# Designing a minibinder against a UTRA domain

A tryptophan in a loop, offering a broad ring and an NH that can donate a hydrogen bond, is the most distinctive residue of this site on a UTRA domain-containing protein from Actinomycetes. The binder is a helical miniprotein of 94 residues. All structures and binding outcomes here come from computer prediction, not from measurement.

Target sequence: MTSEHADRYRTARGTGPSTPYTRDQGIDWSEYRLDKRFEQVQADAELAALFGCEPGERLLARHFVFYDNDQPTQMSTSYVRWSDVAGTPVADPINEPWPGGTRAQLATLGISVKQVTESFTAAMPTEHEAAVLRIGAGVPVLRYTRRHIADTGRVVEVAHPIVRRGDTTVVDFVIDLDD

Starting binder: SYFNLSGYSDDEILEEFEKYVEENLGGSAMFQYLLKQAEKDEKMKKFLVFLFKKFMEGEDINDLGDELLEFVEEEDIDLSKEDIKIILKKLYDN

Predicted complex (target, then binder):
């Protein structure tokens, strides 16, 4: 069952299988806001373990805040190896956002993603998360780590953490069972 | 009104779209990628042709967005509402 959750993203009609703010509402197609800030960092022990690389490896950290109608709904930090993106449009924040998300973005570099893993935790927000998401300290969040894994088995992107408002987030799964 | 693509073949429409991207969208890496996909993917080709024809006819972004959502559902094209929003924003914000 570990990979079935990720399979939902190929059939999702939104930015993910649980983006409820776009359902049953009139759509303002002119509305899209994404705050973005990129910086180079060195992998600490945790990120190195998630990537399967050595601590100290140079990564591009891509900090995002996603909005729906001026309300922040998600914040995340996405890491990619600097060696994979240096000198490419992926390293320039002006090219965000990408239709088809990170998988489509990495495909422009010749990287074929075969697997996505996601590890979820329910949590109370940190002070920083509460401030960025404009939620009270008593509003829970869904915090998770996502990895994109190439067809070679190499981890090519780690989003750690992704933090979504827990009071408005529904994660839906459909699992087709063979008889 | 001034950029009627009626009578153009799908390939001719995509050639005009590529020129538009170069001349008006700074050679957007995102659109160049999509146009390359259309060379190998008939569904992406259909989408970009429909998108550019309607855009050049001067359609309002909200009318076109609704039509694109219906189009991708009817043609079983693997593009989400969010993908359509991204594409429209980049096309209309120049």
């Amino acid at each position: 069952m570990t990979s079935e959750h990720a399979d939902r993203y190929r059939t999702a009609r939104g930015t993910g299988p649980s983006t409820p703010y776009t359902r049953d509402q009139g759509i303002d197609w002119s509305e899209y806001r994404l705050d973005k800030r990129f910086e180079q960092v060195q992998a600490d022990a945790e990120l190195a373990a998630l990537f399967g690389c050595e601590p100290g490896e140079r990564l591009l950290a891509r900090h995002f805040v996603f909005y729906d109608n001026d309300q922040p709904t998600q914040m995340s930090t996405s890491y990619v190896r600097w060696s994979d993106v240096a000198g490419t449009p992926v390293a320039d924040p002006i090219n965000e956002p990408w239709p088809g998300g990170t998988r489509a973005q990495l495909a422009t570099l010749g990287i074929s993603v075969k697997q996505v893993t996601e590890s979820f935790t329910a949590a109370m927000p940190t002070e920083h998360e509460a401030a960025v998401l404009r939620i009270g300290a008593g509003v829970p969040v869904l915090r998770y780590t996502r990895r994109h894994i190439a067809d070679t088995g190499r981890v090519v992107e780690v989003a750690h953490p992704i933090v979504r408002r827990g009071d408005t987030t529904v994660v839906d799964f459909v699992i087709d069972l063979d008889d | 009104s001034y950029f009627n693509l009626s009578g153009y073949s799908d390939d001719e429409i995509l050639e005009e779209f590529e020129k538009y991207v170069e001349e008006n969208l700074g050679g957007s890496a995102m659109f160049q990628y999509l146009l390359k996909q259309a060379e190998k993917d008939e569904k992406m080709k259909k989408f970009l042709v429909f998108l550019f024809k309607k855009f050049m006819e001067g359609e309002d972004i909200n009318d076109l967005g609704d039509e694109l959502l219906e189009f991708v559902e009817e043609e079983d094209i693997d593009l989400s509402k969010e993908d359509i929003k991204i594409i429209l924003k980049k096309l209309y914000d120049n």

At the start, the binder's fourth and fifth helices surround that tryptophan, the target's W29. The fifth helix also runs past the target's Y32 and its loop from P97 to G100, while the second meets the target's P89, P99 and T108. Each candidate is built from the working design, the best so far, and compared with it.

## 1. Position 69

What does L to D at position 69 of the binder's fourth helix do? Predicted affinity is much lower. L69 rests against the target's W29, and the candidate has no reliable placement on the target. A short, charged side chain probably cannot replace leucine's nonpolar cover for the ring.

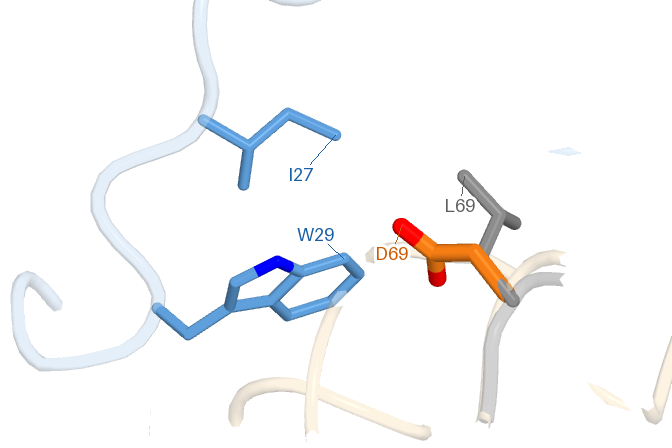
L to D at position 69, overlaid on the earlier pose near I27 and W29, with the old side chain gray, the new one orange and target residues blue. Throughout, dashed lines are the polar contacts of just the one model drawn; the text follows the consensus of the predictions, so the two can differ.

## 2. Positions 78 and 86

How does the binder fare with D to S at loop position 78 and I to S at position 86 in the fifth helix? It has lower predicted affinity, and its pose becomes uncertain. D78 has no lasting target contact, whereas I86 nestles among the target's Y32, P97, W98 and P99. Small, polar serine would fill that ring-lined space poorly, making it the likelier cause, though the replacements are not separated.

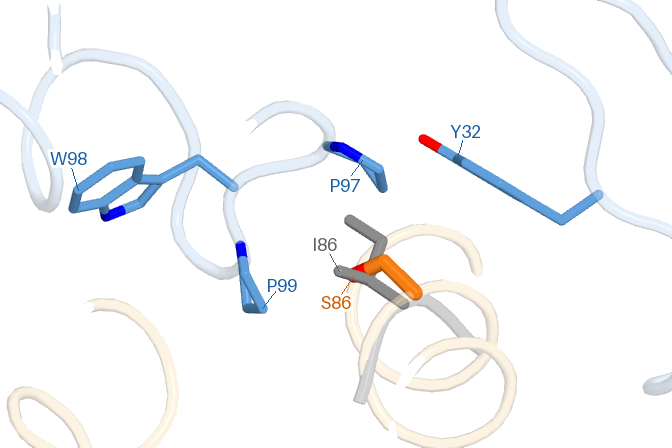
I to S at position 86, with the target's Y32, P97, W98 and P99.

## 3. Positions 33 and 80

What follows from Y to K at position 33 in the second helix and S to Q at loop position 80? Predicted affinity falls sharply. Y33 lies against the target's T108 and S80 against its R13, but the candidate cannot be positioned with confidence. Losing the flat aromatic face may matter, as may fitting a longer side chain beside the arginine.

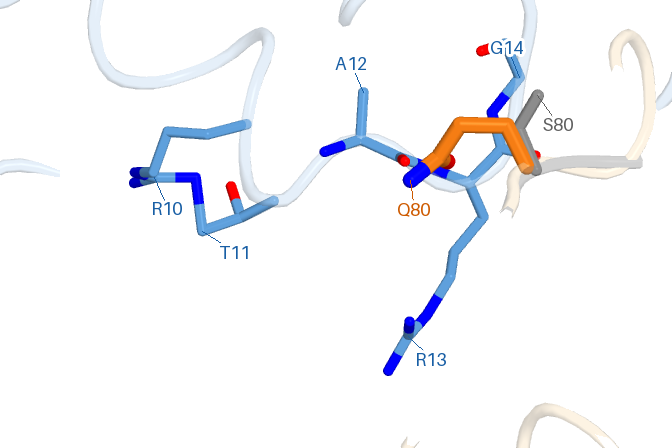
S to Q at position 80, overlaid on the earlier pose beside target residues R10 to G14.

## 4. Positions 84 and 89

Does the fifth helix suit I to Y at position 84 and K to R at position 89? The pair gives far lower predicted affinity. I84 touches the target's W29 and K89 its Y32, and no dependable pose emerges afterward. Arginine preserves the charge, so crowding by the tyrosine is a plausible but unproven explanation.

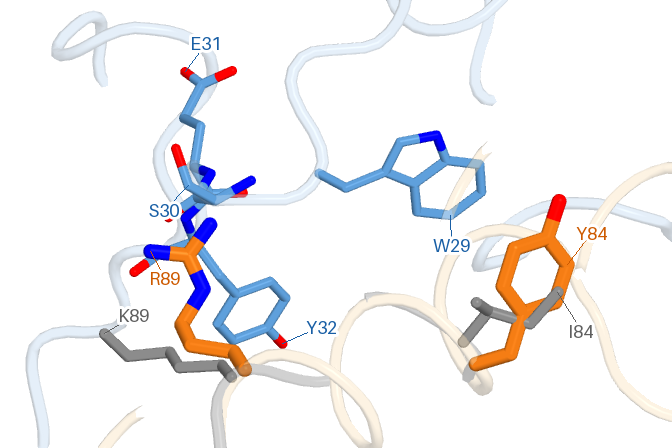
I to Y at position 84 and K to R at position 89, overlaid on the earlier pose by target residues W29 to Y32.

## 5. Positions 80 and 83

What about S to W at loop position 80 with D to S at position 83 in the fifth helix? Predicted affinity is again much lower, with no trustworthy pose. D83 meets the target's P99 and hydrogen-bonds to the backbone of its G100. Serine may be too short to keep that bond, or tryptophan too bulky beside the target's R13.

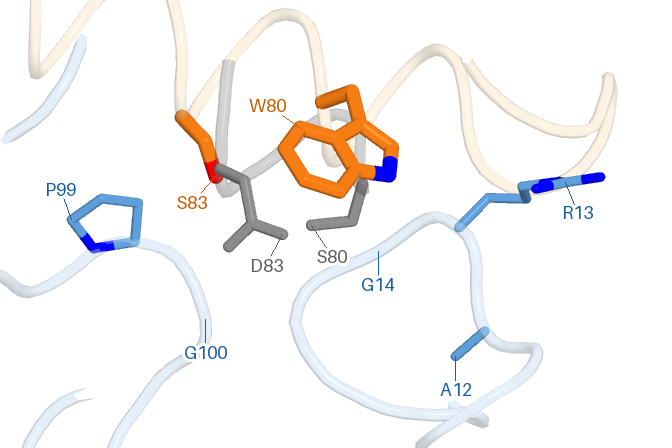
S to W at position 80 and D to S at position 83, overlaid on the earlier pose near the target's R13, P99 and G100.

## 6. Positions 29 and 33

How does the second helix respond to A to P at position 29 and Y to W at position 33? Predicted affinity is higher, and this becomes the working design. The binder's P29 keeps alanine's contact with the target's P89 and also reaches N95. W33 retains the target's T108 and adds A104. Elsewhere, the binder's K85 gains a hydrogen bond to the backbone of the target's D28. The larger rings probably cover the surface more fully, though neither can be credited alone.

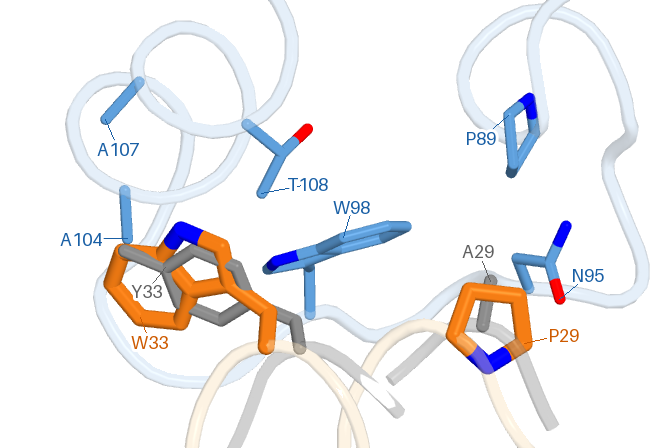
A to P at position 29 and Y to W at position 33, with the target's P89, N95, A104 and T108.

## 7. Positions 86 and 88

What comes of I to Q at position 86 and L to F at position 88, both in the fifth helix? A steep drop leaves predicted affinity far below the working design's, and the pose is unresolved. Glutamine brings a polar amide to where I86 meets the target's Y32 and P97 to P99. Phenylalanine adds a rigid ring where L88 meets the target's W29. Either could disturb the fit.

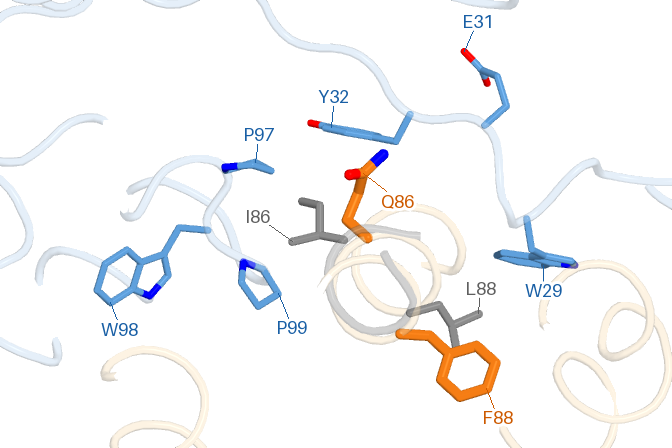
I to Q at position 86 and L to F at position 88, overlaid on the earlier pose near the target's W29, Y32 and P97 to P99.

## 8. Positions 76 and 81

What happens with D to H at loop position 76 and K to I at position 81 in the fifth helix? The candidate has higher predicted affinity, so both replacements join the working design. D76 has no persistent target contact, and H76 only grazes the target's G14. K81 touches the target's I27 and W29, while I81 keeps W29 in this model. A nonpolar neighbor may suit the ring better, but the contacts alone do not account for the gain.

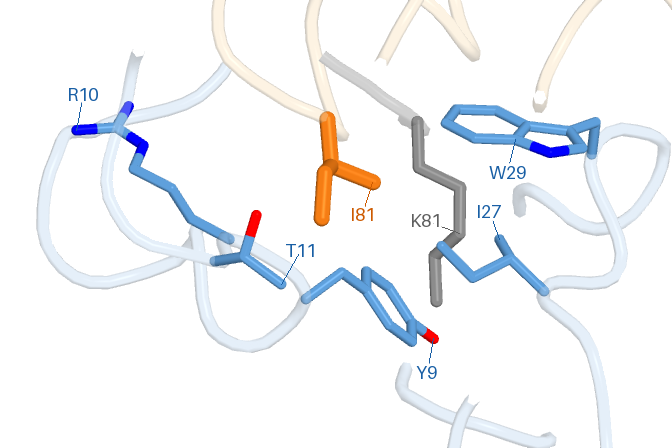
K to I at position 81, with the target's I27, W29 and Y9 to T11.

## 9. Positions 83 and 86

Can the fifth helix take D to H at position 83 and I to T at position 86? Predicted affinity is much lower, and the binder has no settled placement. Histidine lacks the carboxylate that likely holds the target's G100 backbone. Threonine is branched like isoleucine but smaller and more polar, probably a poor match for the target's Y32 and P97 to P99. Their separate effects are unknown.

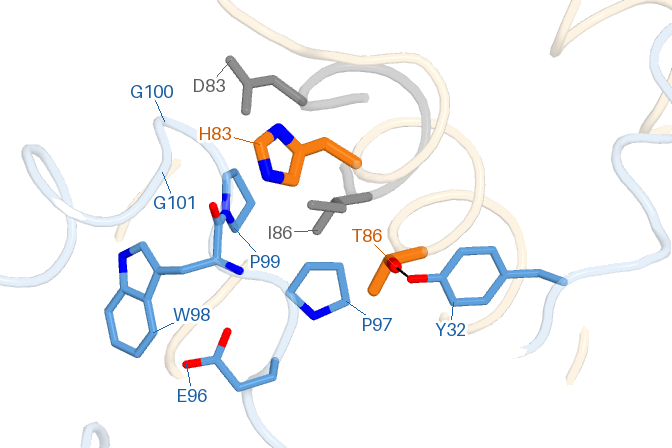
D to H at position 83 and I to T at position 86, with the target's Y32 and E96 to G101.

## 10. Position 90

What is the effect of K to R at position 90 in the fifth helix? Predicted affinity rises, and R90 is carried forward. K90 hydrogen-bonds to the backbone of the target's N95 and P97 and leans on the P97 ring. R90 keeps only the bond to P97. Arginine's flat guanidinium group might serve that bond better, but the contacts leave the improvement unexplained.

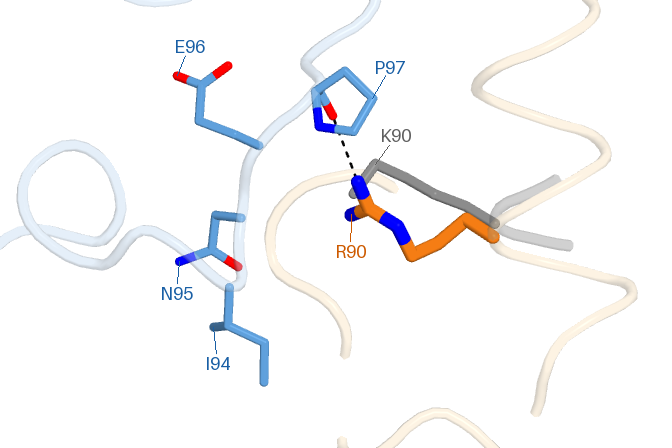
K to R at position 90, beside target residues I94 to P97.

## 11. Position 85

What does K to A at position 85 in the fifth helix change? It leaves predicted affinity far lower. A85 still touches the target's W29 and Y32, but lysine's hydrogen bonds to the backbone of D28 and E31 are gone. The binder's M30 and I86 also lose the target's W98, although W33 picks up A104. This lone replacement suggests that lysine anchors the target loop through its backbone.

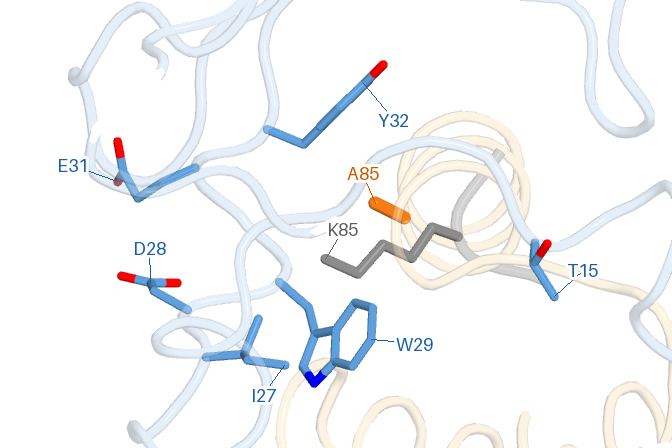
K to A at position 85, with the target's D28, W29, E31 and Y32.

## 12. Positions 67 and 85

What if E to D at position 67 in the fourth helix accompanies K to A at position 85? Predicted affinity is much lower here too. Neither acid at 67 holds a steady target contact, and A85 again lacks the backbone bonds. The binder shifts, with W33 reaching the target's A104 and E82 losing its hydrogen bond to the target's Y32. The missing lysine is probably enough to explain the result.

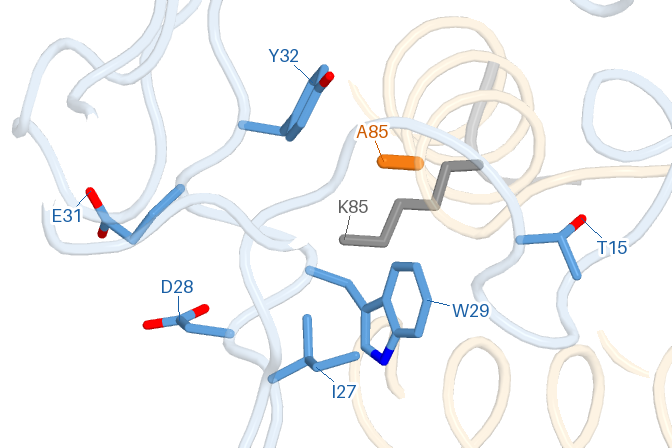
K to A at position 85, near the target's I27 to W29, E31 and Y32.

## 13. Positions 54 and 85

And K to N at position 54 in the third helix, with K to A at position 85? The result is far lower predicted affinity. Position 54 makes no lasting target contact either way. The backbone bonds from 85 vanish and the pose moves: the binder's M30 and I86 leave the target's W98, and E82 loses its bond to Y32. W33 again gains the target's A104, evidently without compensating.

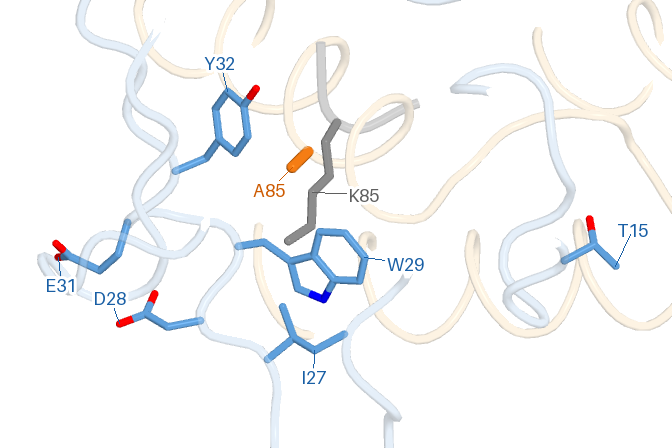
K to A at position 85, alongside the target's D28, W29, E31 and Y32.

## 14. Positions 82 and 85

How do E to I at position 82 and K to R at position 85 sit in the fifth helix? Together they make predicted affinity much lower. I82 touches the target's Y32 but cannot hydrogen-bond to it. R85 keeps the backbone bond to the target's E31 but misses D28. As the binder shifts, its P29, M30 and I86 lose the target's W98, while W33 gains A104. Keeping a positive charge at 85 does not suffice here, though either replacement could be responsible.

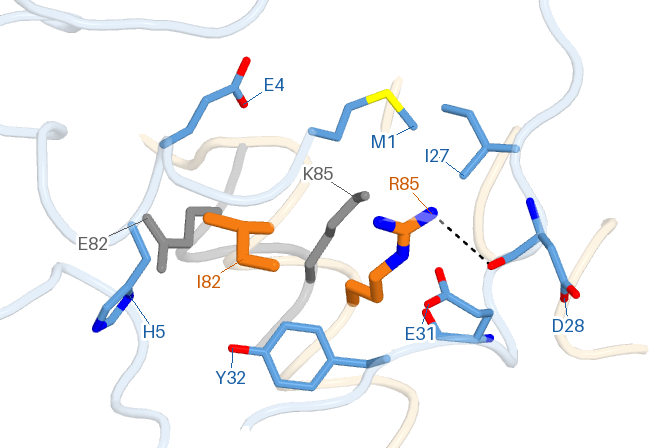
E to I at position 82 and K to R at position 85, with the target's D28, E31 and Y32.

## 15. Position 84

What does I to F at position 84 in the fifth helix bring? Predicted affinity drops far below that of the working design. F84 keeps the target's W29 and adds A12, but the pose changes. The binder's K85 loses its backbone bonds to the target's D28 and E31, and the binder's P29 trades the target's W98 for N95. The ring seems to push the binder out of register, which would also fit the earlier result with tyrosine.

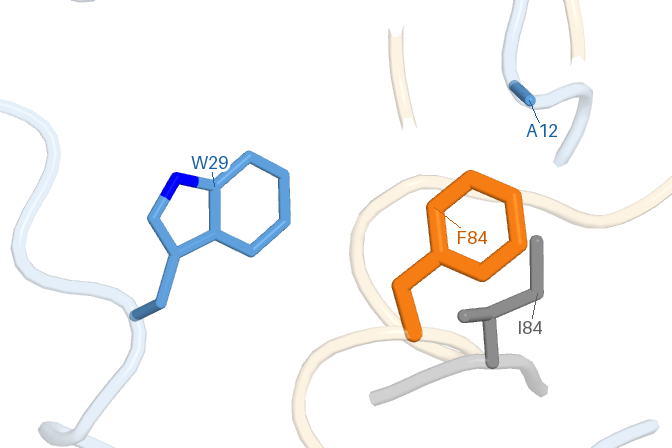
I to F at position 84, with the target's A12 and W29.

## What this target wants

The best design is candidate 10, with a confidently modelled interface and far higher predicted affinity than the start. It carries the replacements P29, W33, H76, I81 and R90.

Final binder: SYFNLSGYSDDEILEEFEKYVEENLGGSPMFQWLLKQAEKDEKMKKFLVFLFKKFMEGEDINDLGDELLEFVEEEHIDLSIEDIKIILKRLYDN

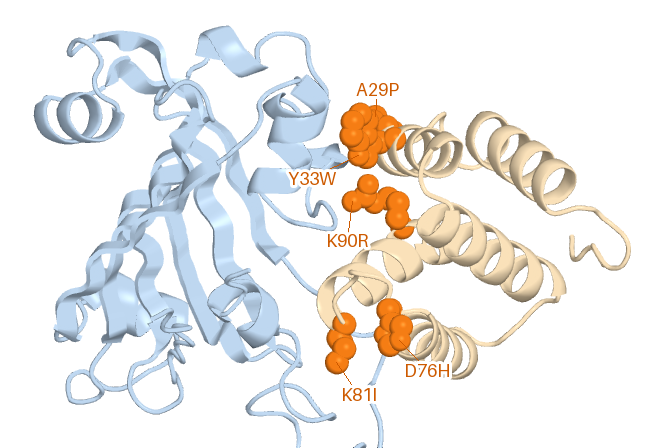
The final complex, with the target pale blue, the binder pale orange and side chains that differ from the start as orange spheres.

The predictions favor enclosing the target's W29 with aliphatic side chains: the binder's I61, L69, I81, I84 and L88. The binder's N62 and D66, never varied, hydrogen-bond to that tryptophan's backbone and side chain. The binder's I86 fills the space among the target's Y32 and P97 to P99, while its P29, M30 and W33 cover the target's W98 and nearby surface.

Around these patches, the predictions favor well-placed hydrogen bonds. Lysine at binder position 85 reaches the backbone of the target's D28 and E31, and arginine at 90 reaches that of P97. With less direct support, the binder's E82 holds the target's Y32 and its D83 holds G100.

The clearest things to avoid are aspartate at binder position 69, an aromatic ring at 84 and alanine at 85. Polar residues at 86 also accompany lower predicted affinity every time, though always alongside another replacement.